User: The target is gluconokinase from Pseudomonadota: MGVSGCGKSEIGARLAERLGCRHIEGDAYHSRHNIQKMAAGIPLDDADREDWLERLSEELALARKGGAGLVLSCSALKRKYRDLLRQGDPDVVFVHLSGPRSLIEERMRVRPNHFMPVSLLDSQFRDLQPLDASETGVVMDVGLPPDELVKKVLECIDKT

The starting nanobody, numbered sequentially along its chain, is: QVQLVESGGGLVQAGGSLRLSCAASGNISDFYVMGWYRQTPGSQRELVATILRDGGNYAGNTNYVDSVKGRFTISGDNAKNTVYLQMSSLKPEDTAVYYCNLLEWGPTGGDFYAYWGQGTQVTVSS

The two are predicted to dock like this:
Amino acid sequence: MGVSGCGKSEIGARLAERLGCRHIEGDAYHSRHNIQKMAAGIPLDDADREDWLERLSEELALARKGGAGLVLSCSALKRKYRDLLRQGDPDVVFVHLSGPRSLIEERMRVRPNHFMPVSLLDSQFRDLQPLDASETGVVMDVGLPPDELVKKVLECIDKT
Amino acid sequence: QVQLVESGGGLVQAGGSLRLSCAASGNISDFYVMGWYRQTPGSQRELVATILRDGGNYAGNTNYVDSVKGRFTISGDNAKNTVYLQMSSLKPEDTAVYYCNLLEWGPTGGDFYAYWGQGTQVTVSS
């Protein structure tokens, strides 16, 4: 989980490879309506995300039922979004890739041909509700090298 | 690899009209958003209008910045892979370089992969 540009997709793909399981990119599940709204710089509201999160929750439920692991890359910024995902699998572990806005913006700026409207990133930082103490998860510093991040996440998962 | 070519800019008197064109070529997916942006010297690019292409058609889903609503119309021609910006009731404040872009929603963590045109100058004289 985390804001756009935090490395969810890269770290998620590396984790899935190391775990030998499927990787799902949550952003691939957005409706065309949601994509057009974001392309116009208009933030999504809770109603826009409801169907999107429900589809991702179903993928978690299918993986749980099949006894297979799943790594899901999803922003999951609000507690209520994480609660919707937990309806699919109550044992889901959240990995929050966290860092300063300036670091995340610089990472996005250096990616060739990538574009994120500033209003969308502003909205994501406003919406971000850190993991509560009651939530199963870990916070990782995005300033760490990707291989070190993956190693630390795997160590945390193995202890659960 | 997408290429975008803008045309139709120029000098026009206030209250006049222009039609900008943006021709897209290359390996383009069936689902993307095209838009027009404008930039004055010393400012960031401002969104003007967007149009959705879905299943090889311009589906008519459009958005406009408030300052151009009712004056500008974005449209598309599927046969030519071209979008248009019809600009009417032009004002001196519409003077800018106009850029066409194409946004593909990528699997890369919730942002767009963008292609940009070279820009076309629009100058509205009083």

Expert: Every structure, gain, loss and tie discussed here is computed, not measured.

User: Is binding impaired by Gly110Ala in the binder?

Expert: No, it's predicted to be preserved. In CDR3, the Gly110 backbone hydrogen-bonds to target Ser4 and Asp27. Alanine gives up those bonds but rests against target Glu25, while binder Gly109 gains a backbone bond to target Ala28. The changes may roughly cancel, and the starting design remains the baseline.

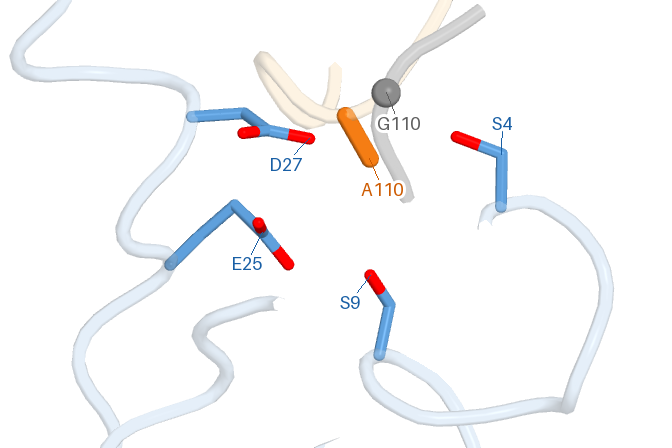
Gly110Ala beside target Ser4, Glu25 and Asp27, with the old residue gray, the new one orange and target residues blue. These views use one predicted model apiece and draw its polar contacts as dashes; a bond that most other predictions lack is treated as absent in the text.

User: How would you characterise the impact of Phe112Ser on the bound state?

Expert: The modelled bound state is greatly destabilised. Phe112 in CDR3 packs against target Ile35, Met38, Ala39 and Phe115. Serine is probably too small and polar for this hydrophobic patch, although the mutant yields no reliable pose to inspect.

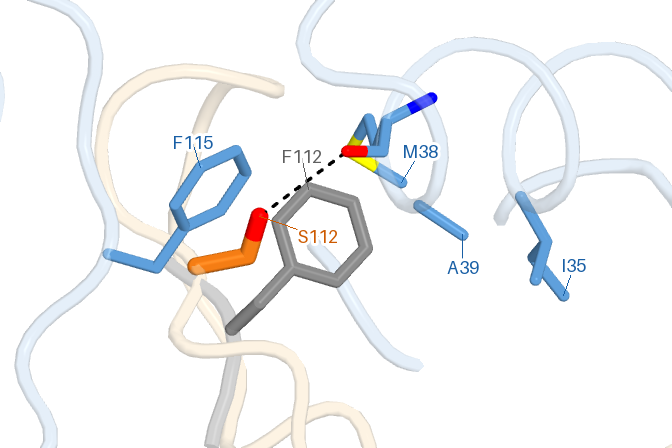
Phe112Ser with target Ile35, Met38, Ala39 and Phe115.

User: Quick sanity check on Val33Phe with Leu103Phe: gain, loss, or wash?

Expert: A large predicted loss. Val33 in CDR1 and Leu103 in CDR3 both touch target Ala39, and Leu103 also meets target Phe115. Two added rings may crowd that space, but the mutant cannot be placed confidently, and neither mutation can be blamed alone.

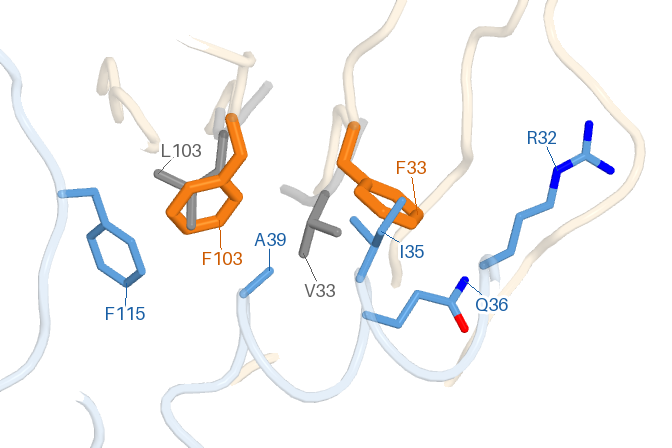
Val33Phe and Leu103Phe near target Ile35, Gln36, Ala39 and Phe115.

User: Does the Asp54Tyr mutant bind the target more tightly than the baseline?

Expert: No; predicted binding is far weaker, with no dependable pose. Asp54 in CDR2 lies against target Arg32 and forms a salt bridge with it. Tyrosine is neutral and much larger, so lost charge pairing or added bulk could be responsible.

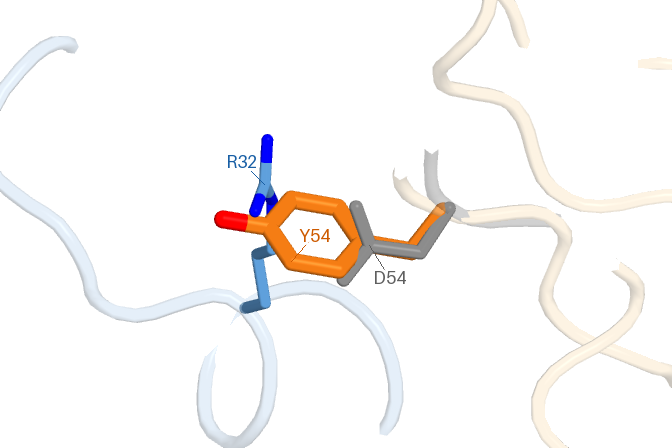
Asp54Tyr overlaid on the baseline pose, beside target Arg32.

User: Suppose Leu103Gly and Thr108Arg were present. Would this become a poorer binder?

Expert: Yes, a much poorer one is expected, and its placement is uncertain. Glycine removes the side chain that meets target Ala39 and Phe115. Arginine puts a positive charge where Thr108 hydrogen-bonds to target Arg111, itself positive. Either could hurt.

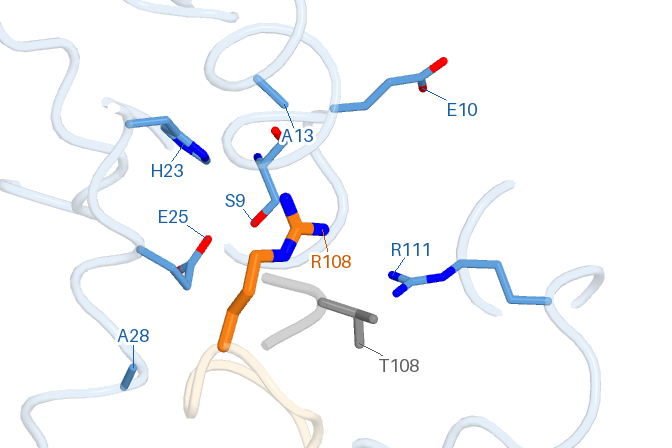
Thr108Arg overlaid on the baseline pose, near target Ser9, Glu25 and Arg111.

User: Is this binder improved by Ile51Thr with Phe112His?

Expert: It appears not; computed binding worsens sharply, and no convincing complex emerges. Ile51 in CDR2 only grazes target Gln36, whereas Phe112 occupies the hydrophobic patch. The more polar histidine is the likelier culprit, though the pair doesn't isolate it.

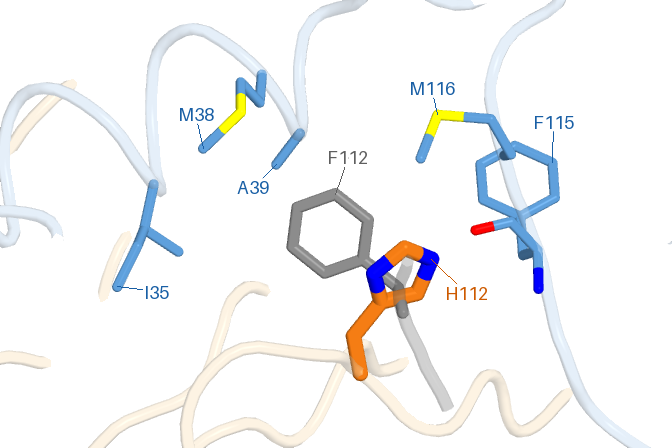
Phe112His overlaid on the baseline pose, among target Ile35, Met38, Ala39 and Phe115.

User: Is binding impaired by Gly106Ile with Ala114Gly?

Expert: Not at all; it's predicted to be enhanced, and this mutant becomes the baseline. Gly106 has no steady contact, but isoleucine reaches target His114, and neighbouring binder Pro107 settles against target Asp27 and Ala28. Gly114 keeps alanine's backbone bond to target Asn113 while losing its packing with target Phe115. Binder Asn61 also loses some contact with target Gln36, and binder Gly110 its bond to target Asp27. The new CDR3 packing may outweigh these losses, but the credit belongs to the pair.

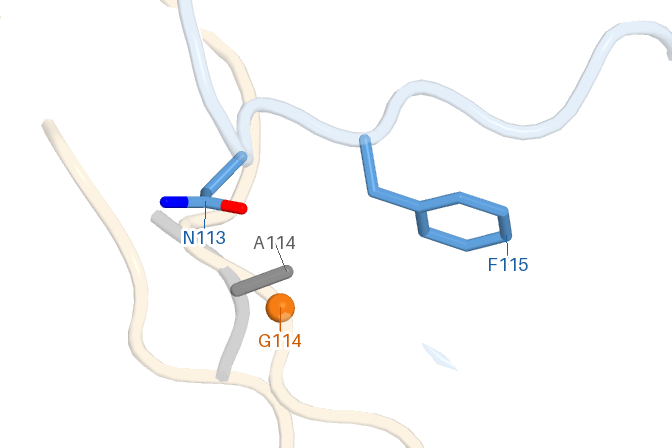
Ala114Gly beside target Asn113 and Phe115.

User: How would you characterise the impact of Phe31Trp with Phe112Val on the bound state?

Expert: It is strongly destabilised in the prediction, with no trustworthy pose. Phe31 in CDR1 leans on target Arg32 and Ile35, where tryptophan may be too bulky. Valine at 112 stays hydrophobic but probably cannot span the patch as a ring does.

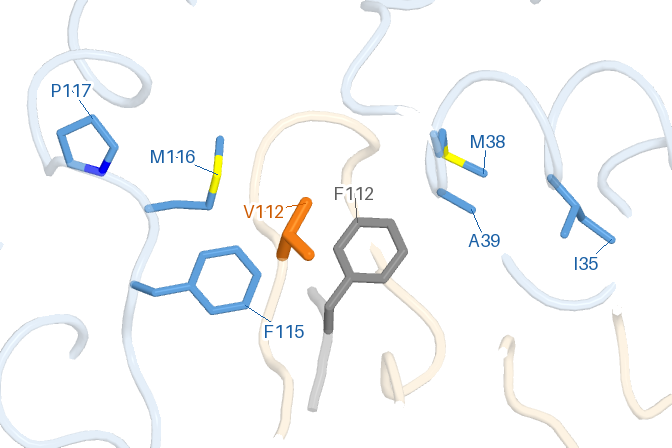
Phe112Val with target Ile35, Met38, Ala39 and Phe115.

User: Quick check on Thr108Lys: gain, loss, or wash?

Expert: A predicted wash, so threonine stays. In this baseline, Thr108 hydrogen-bonds to target Ser9 through its backbone. Lysine keeps that bond and finds no new partner for its charge.

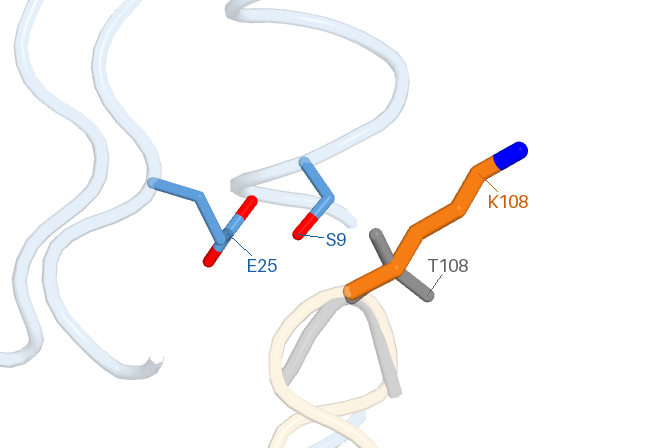
Thr108Lys near target Ser9 and Glu25.

User: Does the mutant with Asp111Tyr and Phe112Tyr bind more tightly than the baseline?

Expert: No; modelled binding is much weaker. Binder Asp111 forms a salt bridge with target Arg111 and a hydrogen bond with target His114; tyrosine merely rests against them and loses contact with target Met116. Binder Tyr112 retains the ring's packing, so the lost aspartate interactions are a plausible contributor.

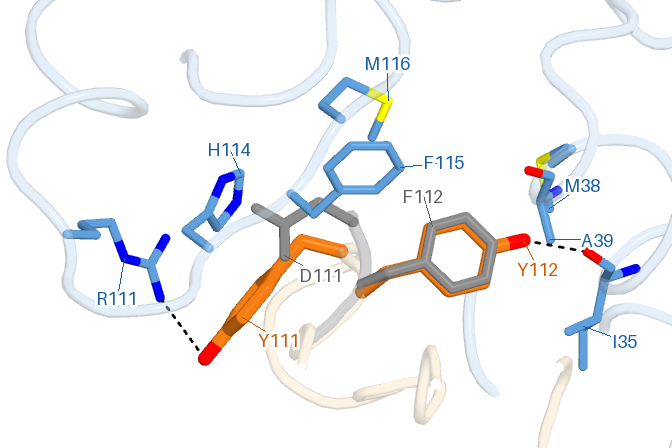
Asp111Tyr and Phe112Tyr among target Ile35, Ala39, Arg111, His114 and Phe115.

User: Suppose Gly110Arg and Tyr113Ser were present. Would this become a poorer binder?

Expert: Yes, a far poorer one by prediction. Arg110 gains a salt bridge to target Asp27 and a hydrogen bond to target Ser75, but approaches the like charge of target Arg49. Ser113 forfeits tyrosine's hydrogen bond to target Asn113 and its packing against target Asn113 and His114. Binder Thr108 also loses its bond to target Ser9. Repulsion and lost contacts may outweigh the gains.

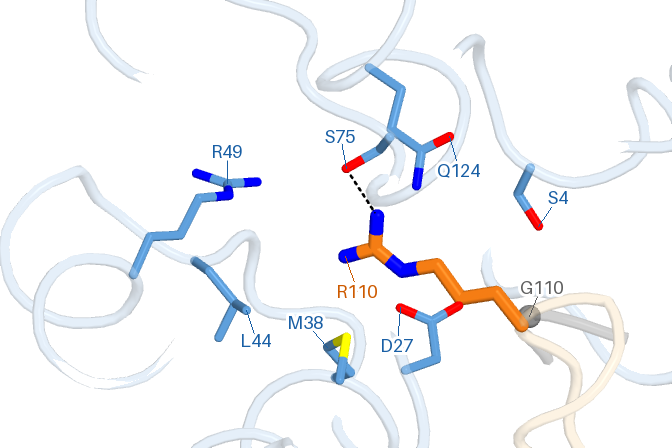
Gly110Arg with target Ser4, Asp27, Arg49 and Ser75.

User: Is this binder improved by Phe112Tyr alone?

Expert: It appears not; predicted binding worsens. Tyrosine keeps the packing and adds hydrogen bonds to the backbone of target Ile35 and Ala39, while binder Tyr113 loses its bond to target Asn113. Burying a hydroxyl may cost more than those bonds repay. The drop is smaller than with Asp111Tyr included, suggesting that the aspartate matters too.

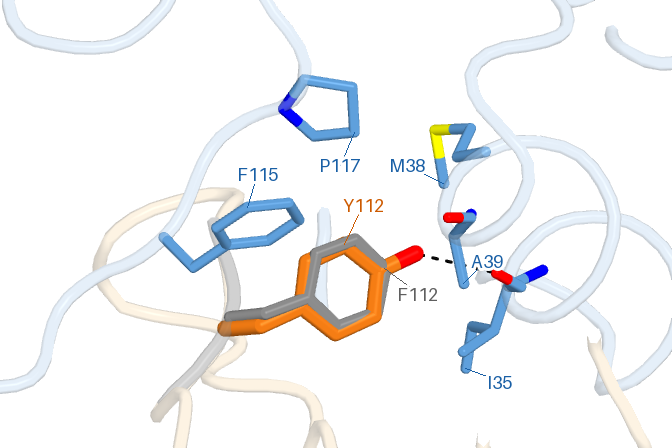
Phe112Tyr among target Ile35, Met38, Ala39 and Phe115.

User: Is binding impaired by Pro107Ser with Thr108Ile?

Expert: Yes, it's predicted to be impaired. Serine keeps proline's contacts with target Asp27 and Ala28, but the backbone bond to target Ser9 shifts from binder position 108 to Gly109, and binder Asp111 loses its salt bridge. The pair may alter how the loop sits.

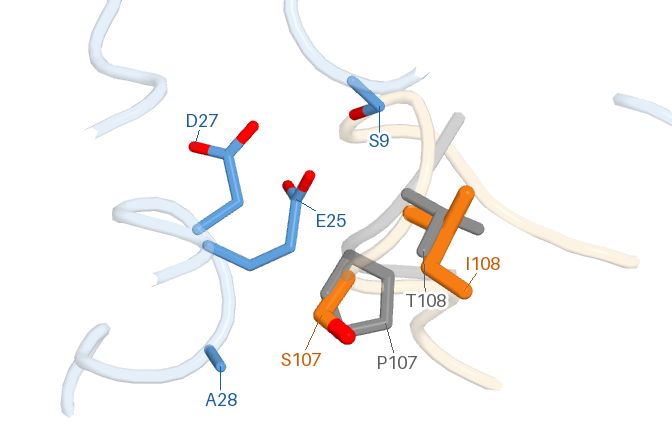
Pro107Ser and Thr108Ile beside target Ser9, Glu25, Asp27 and Ala28.

User: How would you characterise the impact of Ile51Tyr with Pro107Leu on the bound state?

Expert: The computed bound state is heavily destabilised. Position 51 still only brushes target Gln36. Leu107 keeps contact with target Ala28 but not Asp27. Binder Thr108 loses its bond to target Ser9, while binder Gly110 regains one to target Asp27. These modest changes don't explain so large a drop.

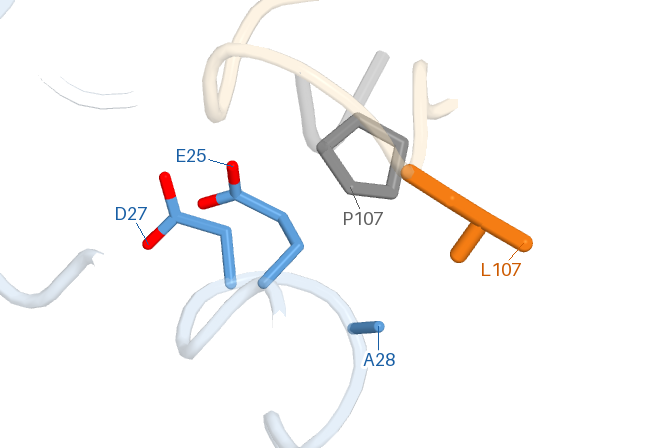
Pro107Leu near target Glu25, Asp27 and Ala28.

User: Quick check on Thr108Leu: gain, loss, or wash?

Expert: A predicted loss. The backbone bond to target Ser9 disappears, and leucine only skims target Ser9 and Glu25. Since lysine is tolerated, length alone seems unlikely to be the problem; a branched hydrophobic side chain may suit this polar spot poorly.

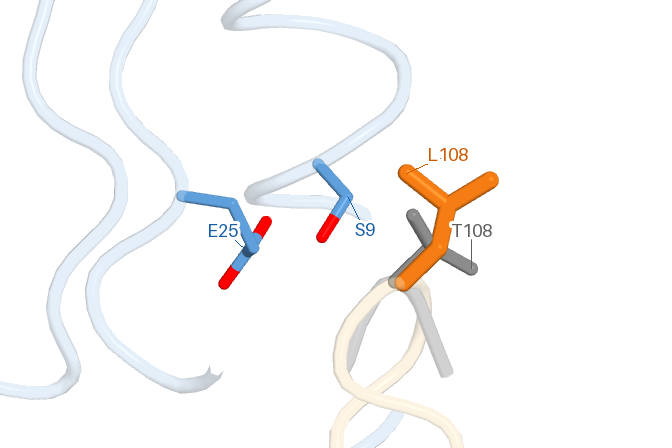
Thr108Leu beside target Ser9 and Glu25.

User: Does the Tyr113Asp mutant bind the target more tightly than the baseline?

Expert: Yes, it's predicted to bind more tightly, and it becomes the baseline. Aspartate gives up tyrosine's hydrogen bond to target Asn113 and contact with target His114, but still touches Asn113 and forms a salt bridge with target Arg111. That arginine also gains packing from binder Ile106 and a backbone bond from binder Phe112. A second negative charge, alongside binder Asp111, seems to gather the loop around it.

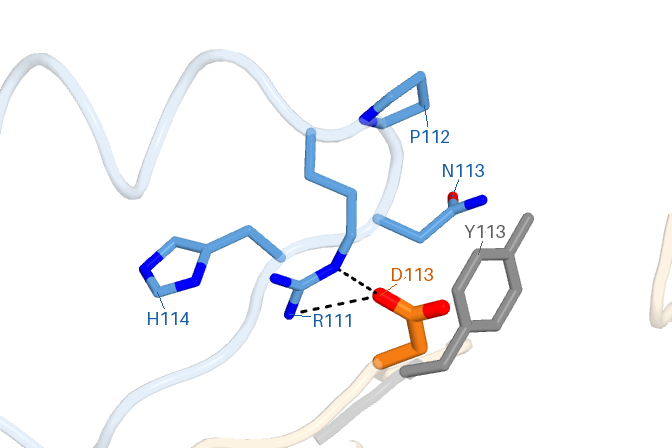
Tyr113Asp with target Arg111, Asn113 and His114.

User: Suppose Thr108Gly and Asp113His were present. Would this become a poorer binder?

Expert: Yes, a much poorer one is predicted. Gly108 keeps the bond to target Ser9 and adds one to target Asp27, though threonine's packing goes. His113 still touches target Asn113 but loses the salt bridge, and binder Ile106 and Phe112 also let go of target Arg111. This fits a role for the negative charge, although glycine's flexibility could contribute.

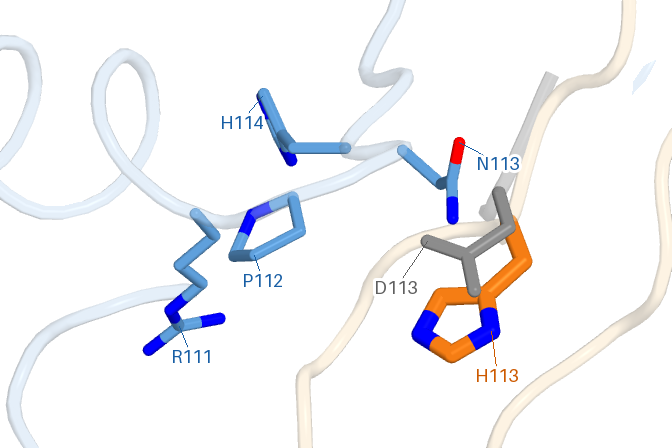
Asp113His with target Arg111, Asn113 and His114.

User: Is the current baseline improved by Thr108Lys?

Expert: It appears not; predicted binding is essentially unchanged, and threonine stays. Both residues lie against target Ser9 and bond to it through their backbone, so lysine again seems to add nothing.

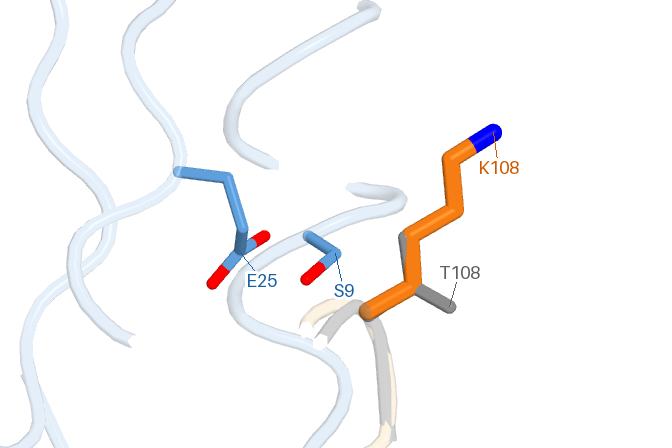
Thr108Lys beside target Ser9 and Glu25.

User: Which design comes out best overall?

Expert: The one carrying Gly106Ile, Tyr113Asp and Ala114Gly. It is predicted to bind better than the start, with moderate confidence in its modelled interface. Its sequence is: QVQLVESGGGLVQAGGSLRLSCAASGNISDFYVMGWYRQTPGSQRELVATILRDGGNYAGNTNYVDSVKGRFTISGDNAKNTVYLQMSSLKPEDTAVYYCNLLEWIPTGGDFDGYWGQGTQVTVSS

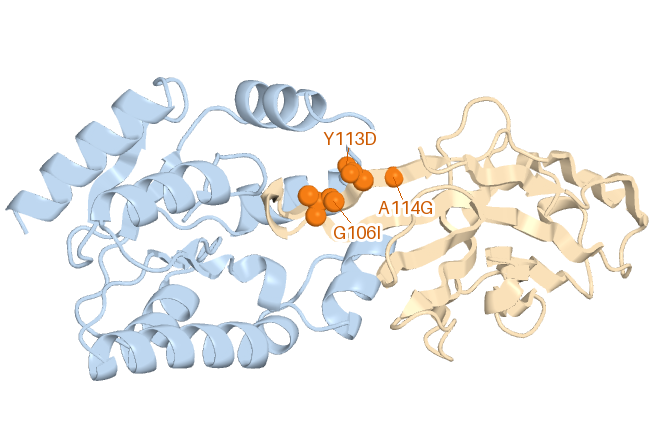
The whole final complex, with the target pale blue, the binder pale orange and side chains that differ from the start as orange spheres.

User: What does this target want from a binder?

Expert: The predictions favor a CDR3 that combines hydrophobic fit with negative charge. Phenylalanine at binder position 112 suits the patch formed by target Ile35, Met38, Ala39 and Phe115, and aspartates at binder positions 111 and 113 pair with target Arg111. In CDR2, Asp54 does the same for target Arg32.

Binder Phe31, Val33, Leu103 and Trp105 supply nonpolar packing around that patch, and Pro107 covers target Asp27 and Ala28, though none is tested alone. Binder Ile106 and Gly114 are favored as a pair. Position 108 accepts threonine or lysine, both keeping the backbone bond to target Ser9, and position 110 accepts glycine or alanine.

The predictions argue against smaller or more polar residues at binder position 112, and even against tyrosine there. They also disfavor replacing the salt-bridging aspartates, putting leucine at 108, and enlarging 33 and 103 together.